Side-chain edits at an antibody interface with a cysteine methyltransferase

This site on a cysteine methyltransferase from Armatimonadota asks a binder to accommodate acidic, basic and hydrophobic side chains on a surface of short helical stretches and loops. Any polar group that the binder covers gives up water and needs a partner in return.

The target sequence, possibly one domain of the protein, is: MGVKEDIFAVVRTIPRGMVLSYGQVAEMLPTGPMPARIVGQIMAQSPPDVPWQRVVARDGTLAIAKRSPAMAAQQRQLLESEGVTFDPAGRVNMDRHCWQTGGFVGGLFDDE

The starting antibody Fv is: VH: EVQLVQSGPELKKPGASVKVSCKASGYIGRFNNINWVRQAPGQGLEWMGWINVGKGKPTYADDFKGRFVFSLDTSVSTAYLQISSLKAEDTAVYYCERRNGEQNWGQGTLVTVSS VL: DIQVTQSPSSLSASVGDRVTITCITSTDAGTNLNWYQQKPGKVPKLLISGASNLEPGVPSRFSGSGSGTDFTLTISSLQPEDVATYYCLQIGEKTDTFGQGTKVEIK

A model of the two together, with the target as the first chain:
Amino acid sequence: MGVKEDIFAVVRTIPRGMVLSYGQVAEMLPTGPMPARIVGQIMAQSPPDVPWQRVVARDGTLAIAKRSPAMAAQQRQLLESEGVTFDPAGRVNMDRHCWQTGGFVGGLFDDE
Amino acid sequence: EVQLVQSGPELKKPGASVKVSCKASGYIGRFNNINWVRQAPGQGLEWMGWINVGKGKPTYADDFKGRFVFSLDTSVSTAYLQISSLKAEDTAVYYCERRNGEQNWGQGTLVTVSS
Amino acid sequence: DIQVTQSPSSLSASVGDRVTITCITSTDAGTNLNWYQQKPGKVPKLLISGASNLEPGVPSRFSGSGSGTDFTLTISSLQPEDVATYYCLQIGEKTDTFGQGTKVEIK
């Protein structure tokens, strides 16, 4: 499985209403971490069925705004439809929505 | 399907303490928070605060800073609400709730404080 | 101190009527406002997130609108199963605030 497919596989695991940073996606790759910049470049090629909207910068910034304000607006609309909230600066409220490993344990994944 | 299962009803005297549990059961994706919500008999919903389940850090609404303590035991996937120095006006149903991923509410725990 | 004022506090309407409930926030909420339904004796249920986004499985007669400080929940054609109390919730950066609730009854 190539690195592109690995990235999309990680992104598909992000639950509705949660986000990961590009760096977090990079850390979760089976071949070992890579630069967050490379993850961002590959995410630009996301098929429509990958929940690309759920990947944001570490501070909650919608990084795609630098290339396409229209795509950033779409990303925000998709995230808001999932219950994601934004601060006054237009960043995702990462305290509430950044998916965190190390929460409740036992039975969290398919170990039942 | 994720379920939030709360401990049973409590009958307490003023001045006592109570600890309500909220256990996450079934397959659950990771999620960021557990919220606590109070509803006194015949009254509306009041948001009490939340606990970040990864960091264990509570945040309280202003009216609930003091006698109300949120905590976690991550080894048993359980959040707790402890209320100390119980007063008659603490009589209410207490809900736990999460919003990330699927929306889930616990079934509620009635705490009755009566002399 | 954030205040969320919901109106009316109660209403009585006939089956098929259009019902409108409003929610006014004391601070700019952007679109960070949810609507909940609570039927008698039941736990609350999320209907609408992000001011206007209908949750899966919620009937299309429910809709939400607004941004900033003025928000509206609309039931386009009231049904008997819609008898409930409805709450808005402003989701702030740190804390959330419920409106006082609107009790909806059938005449």

Binder residues are labelled HC (heavy chain) or LC (light chain), unlabelled residues are the target's, and numbering is sequential along each chain. Every structure and outcome here is computed, and none is measured. Each candidate is compared with the parent sequence, the best design up to that point.

Candidate 1. HC CDR-H1 receives R to N at position 30, F to D at 31 and N to H at 32. HC R30 lies loosely near P15 and W99, HC F31 packs against F104, and HC N32 hydrogen-bonds to the backbone of R96, C98 and Q100. Computed binding goes down. The pose shifts, HC N30 stays peripheral, HC D31 finds no steady partner, and HC H32 turns to M18 and W99. Losing the backbone bonds and the aromatic contact may both contribute.

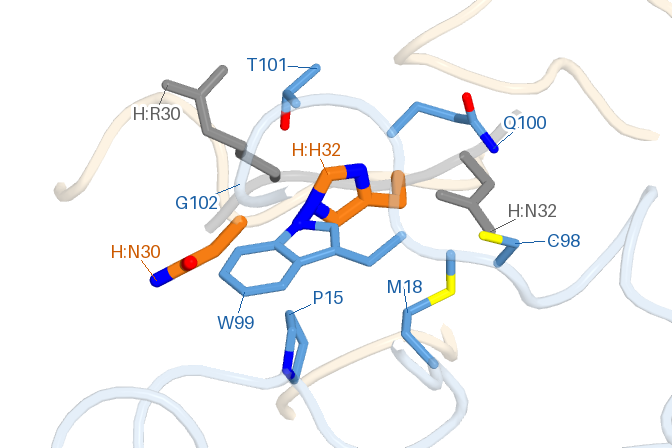
HC N32H and R30N are shown near P15, M18 and W99, with old side chains gray, new ones orange and target residues blue. Throughout, dashed lines are the polar contacts of just the one model drawn; the discussion ignores those that don't recur across predictions.

Candidate 2. The edit is N to E at HC position 33, in CDR-H1, where the asparagine only grazes R96. This candidate is predicted to bind more tightly and becomes the parent sequence. HC E33 forms a salt bridge with R96, which probably outweighs the lost packing of LC I91 on that arginine.

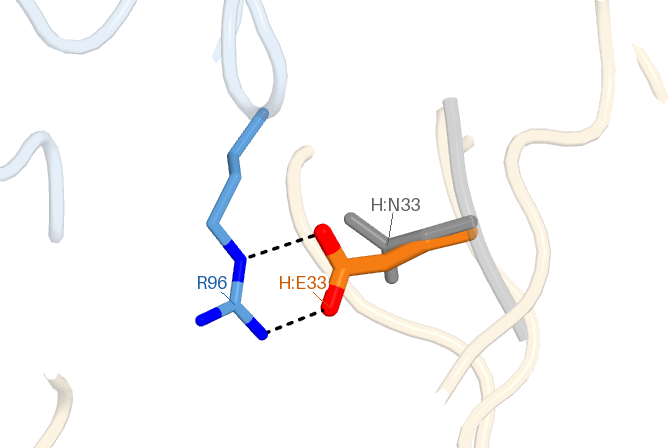
HC N33E is shown with R96.

Candidate 3. The edits are E to G at HC position 33, V to P at HC 53 (CDR-H2) and T to A at LC 31 (CDR-L1). The old residues respectively pair with R96, touch V105 and hydrogen-bond to E80. The modelled interface deteriorates sharply. HC P53 meets F104 and LC A31 holds E80 through packing and a backbone bond, but HC G33 has no lasting contact. Given candidate 2, the missing salt bridge likely explains part of the drop.

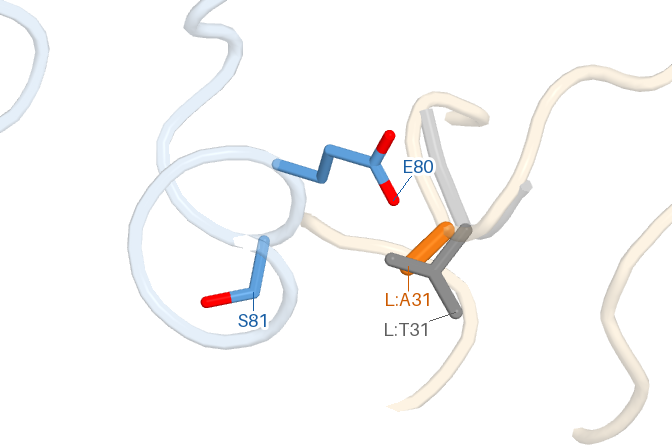
LC T31A is shown with E80 and S81, the old binder laid onto the new pose.

Candidate 4. This combines G to N at HC position 54 (CDR-H2), T to Y at LC 31 and E to Y at LC 93 (CDR-L3). HC G54 skirts Q100 and V105, LC T31 bonds to E80, and LC E93 sits near the like-charged D87 while its backbone bonds to N93. The combination is expected to enhance affinity and is carried forward. In a shifted pose, HC N54 packs against Q100, LC Y31 against Q77 and E80, and LC Y93 against F86, D87 and N93. Broader packing and relief of charge repulsion are plausible causes, though no edit is tested alone.

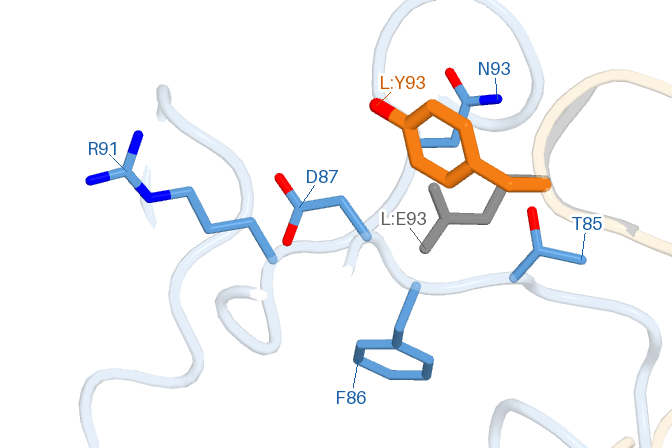
LC E93Y is shown with F86, D87 and N93, the old binder laid onto the new pose.

Candidate 5. The edit is G to I at LC position 30, a CDR-L1 residue in marginal contact with E80. Computed binding goes down steeply. LC I30 packs against E80, while HC contacts rearrange and hydrogen bonds involving W99 and G17 disappear. A branched hydrophobic group may suit this acidic spot poorly, or the loop may need glycine's flexibility.

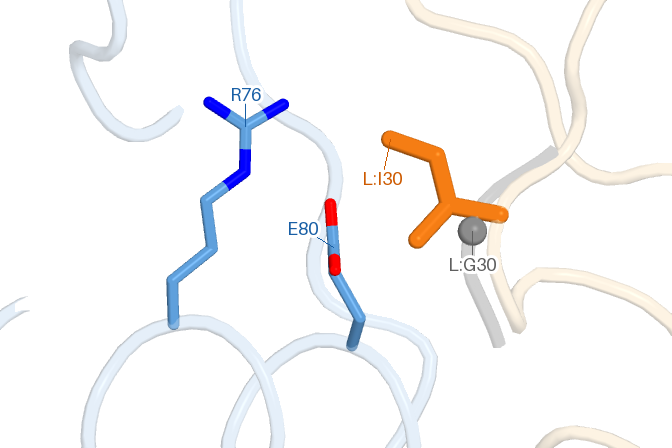
LC G30I is shown with R76 and E80.

Candidate 6. The LC framework receives S to A at position 49, where the serine hydrogen-bonds to R16. Predicted affinity is essentially unchanged, and the parent sequence stays. LC A49 only brushes R16 and S81, suggesting that the bond is worth little more than the water it displaces.

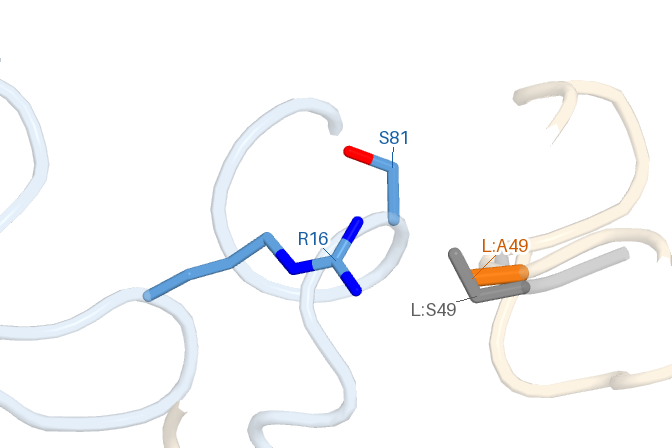
LC S49A is shown with R16 and S81.

Candidate 7. The edits are R to M at HC position 99 (CDR-H3), and I to L at LC 91 and K to D at LC 94 (both CDR-L3). HC R99 lies close to R96, LC K94 grazes it, and LC I91 rests on T85. The modelled interface improves, making this the parent sequence. HC M99 has no steady contact, LC L91 packs against G83, and LC D94 remains peripheral. Elsewhere, HC K57 gains a salt bridge to D95 and HC N32 a bond to its backbone. Less positive charge around R96 is a likely reason, but the edits cannot be credited separately.

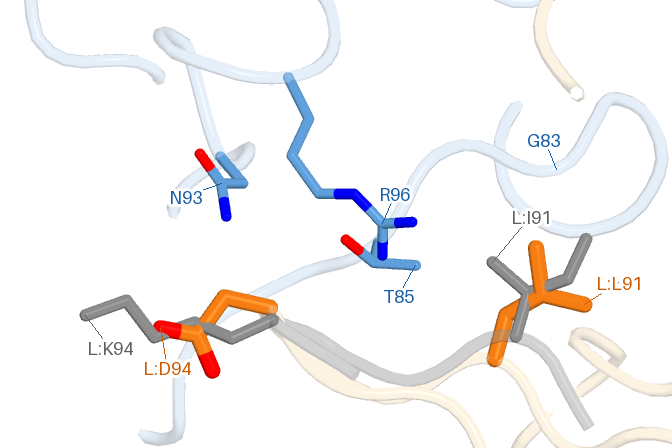
LC I91L and K94D are shown with G83, T85, N93 and R96.

Candidate 8. The HC receives R to T at position 30, F to S at 31 and N to F at 32. HC R30 grazes P15 and W99, HC F31 now lacks a steady partner, and HC N32 packs against M18 and R96 and bonds to the backbone of D95, R96 and C98. This candidate is predicted to bind more weakly. HC T30 stays marginal and HC S31 bonds to the Q100 backbone, but HC F32 makes no stable contact. The new bond apparently cannot replace those of the asparagine.

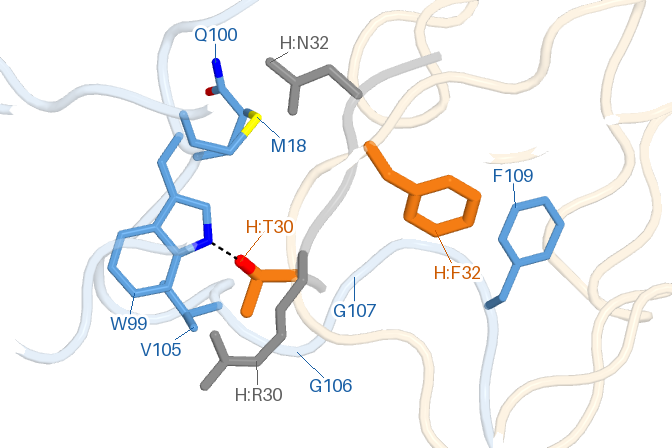
HC N32F and R30T are shown near M18, W99, Q100 and F109.

Candidate 9. Here N to F at HC position 32 is made alone, replacing the amide that bonds to the backbone of D95, R96 and C98. The edit is expected to reduce affinity. HC F32 packs against P15, M18 and W99, yet a phenyl ring cannot supply those hydrogen bonds, which seem to matter more than added hydrophobic contact.

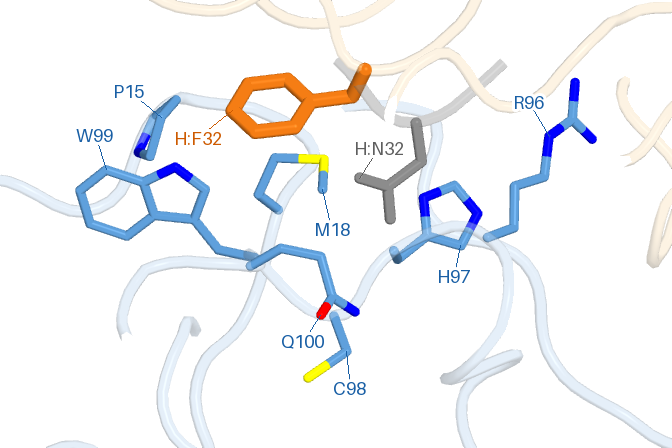
HC N32F is shown with P15, M18, R96, C98 and W99.

Candidate 10. The sole edit is R to T at HC position 30, on the fringe of P15 and W99. Computed binding stays about level, and the edit is not kept. HC T30 packs against P15. The position appears tolerant, which points further toward HC N32F as a cause of the decline in candidate 8.

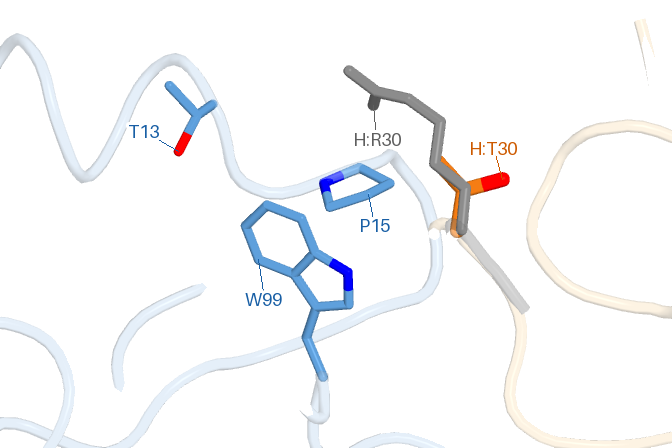
HC R30T is shown with T13, P15 and W99.

Candidate 11. The edit is G to S at LC position 92, in CDR-L3, whose backbone bonds to T85 and R96. The modelled interface is about as good as before, so the parent sequence stands. LC S92 keeps the same bonds, presumably because they need no particular side chain and a small one fits.

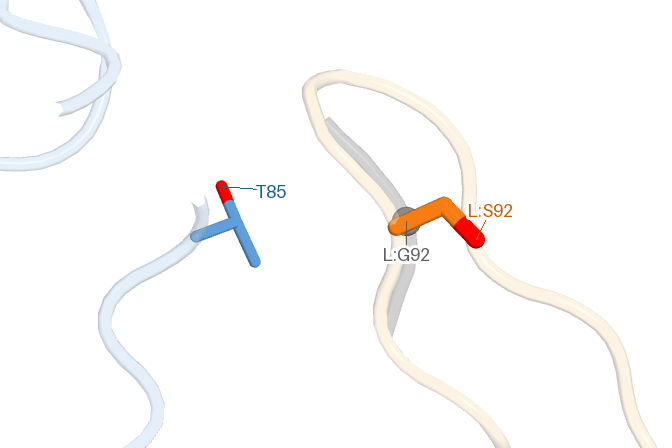
LC G92S is shown with T85.

Candidate 12. The edits are N to Y at HC position 32, N to P at LC 32 (CDR-L1) and Y to R at LC 93. HC N32 bonds to the backbone around R96, LC N32 to that of E80 and V84, and LC Y93 covers F86, D87 and N93. Predicted binding is far weaker. The model finds no reliable arrangement for the complex, so new contacts cannot be assigned. Removing backbone-binding amides from both chains may be responsible.

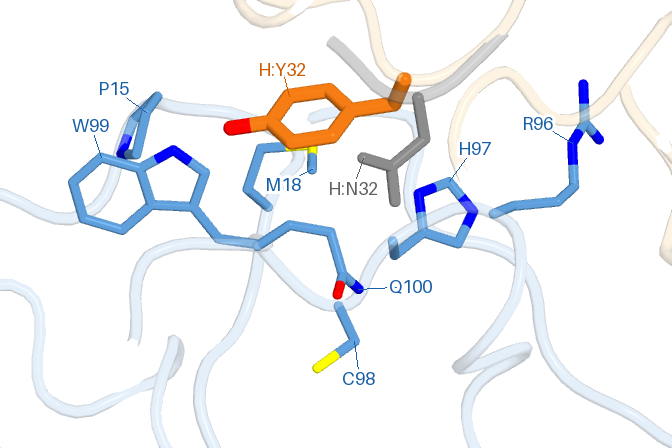
HC N32Y is shown near M18, R96 and C98, the variant laid onto the earlier design's pose.

Candidate 13. This combines N to V at HC position 54, Y to K at LC 31 and E to W at LC 55 (CDR-L2). HC N54 touches Q100, LC Y31 packs against Q77 and E80, and LC E55 only brushes R16. The modelled interface deteriorates greatly. The pose shifts, and HC V54 and LC W55 keep their predecessors' partners. LC K31 retains E80 but loses Q77 and forms no salt bridge. Losing the tyrosine's packing may contribute, but the contacts do not explain so large a drop.

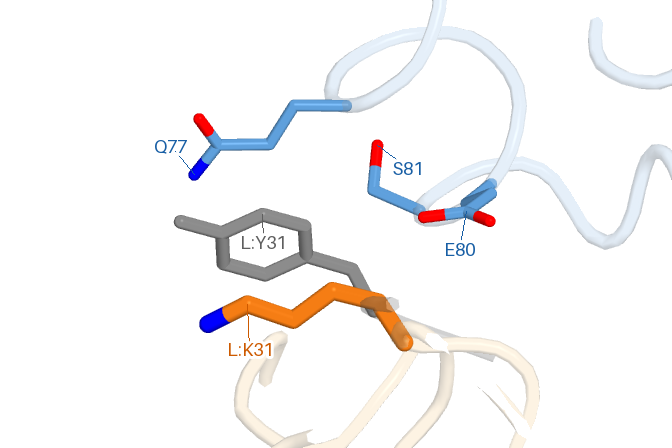
LC Y31K is shown with Q77, E80 and S81.

Candidate 14. The edits are R to S at HC position 30, G to S at HC 101 (CDR-H3) and Y to R at LC 93. HC R30 grazes P15 and W99, HC G101 grazes R16, and LC Y93 packs against F86, D87 and N93. Computed binding goes down markedly. HC S30 packs against P15 and HC S101 against R16. LC R93 loses F86 without forming a salt bridge to D87, and HC N32 loses its bond to D95. These losses are plausible causes, although the serines may share responsibility.

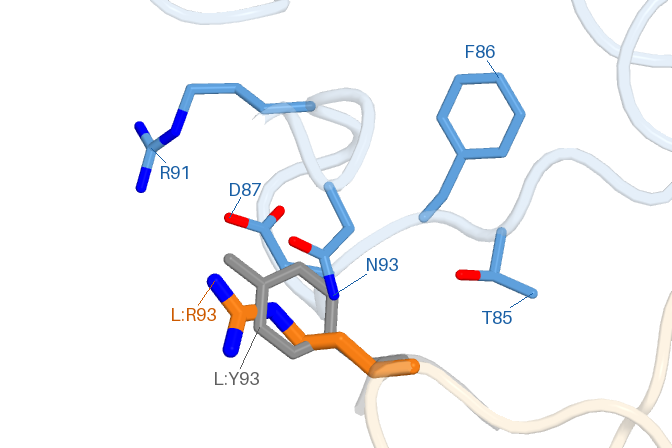
LC Y93R is shown with F86, D87 and N93.

Candidate 15. The edits are N to S at HC position 32, W to L at HC 50 (CDR-H2) and A to P at LC 29 (CDR-L1). HC N32 bonds to the backbone of D95, R96 and C98, HC W50 packs against R96, and LC A29 lies at the edge of E80. The set is expected to reduce affinity. HC S32 bonds only to R96, HC L50 scarcely reaches it, LC P29 stays peripheral, and the salt bridge from HC K57 to D95 is lost. The shorter HC side chains probably hold this region less well.

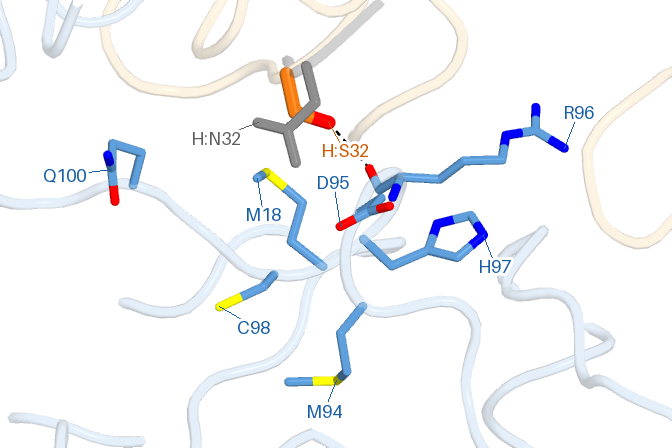
HC N32S is shown with D95, R96 and C98.

The best design overall is candidate 7, predicted to bind far more tightly than the start, with a confidently modelled interface. It carries HC N33E, G54N and R99M, and LC T31Y, I91L, E93Y and K94D.

Its sequence is: VH: EVQLVQSGPELKKPGASVKVSCKASGYIGRFNEINWVRQAPGQGLEWMGWINVNKGKPTYADDFKGRFVFSLDTSVSTAYLQISSLKAEDTAVYYCERMNGEQNWGQGTLVTVSS VL: DIQVTQSPSSLSASVGDRVTITCITSTDAGYNLNWYQQKPGKVPKLLISGASNLEPGVPSRFSGSGSGTDFTLTISSLQPEDVATYYCLQLGYDTDTFGQGTKVEIK

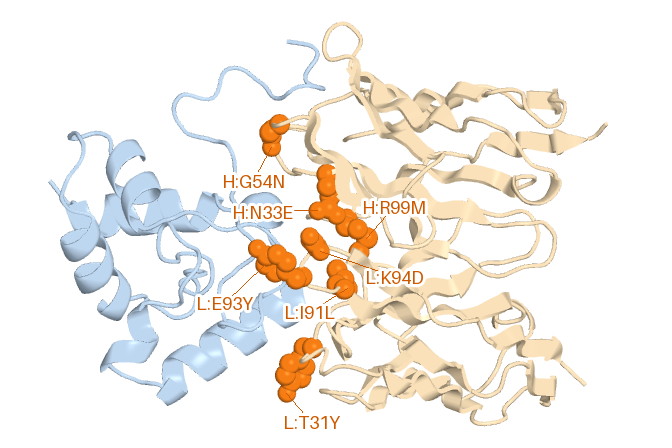
The final complex shows the target in pale blue and the binder in pale orange, with side chains that differ from the start as orange spheres.

The predictions favor a binder organized around R96, with acids at HC 33 and LC 96, tryptophan packing at HC 50, and little positive charge close by. They favor asparagine at HC 32 to bond with the neighbouring target backbone, while lysines at HC 55 and 57 pair with D95. On the LC, the preferred design uses asparagine at 32 for the backbone of E80 and V84, and tyrosines at 31 and 93 to cover Q77, E80, F86 and D87, although these positions are edited only in combinations. HC 30, LC 49 and LC 92 tolerate the small residues tested singly. The predictions argue against bulk at LC 30, against trading the HC 32 amide for hydrophobic packing and, less certainly, against replacing either tyrosine with a basic residue merely because a target acid is near.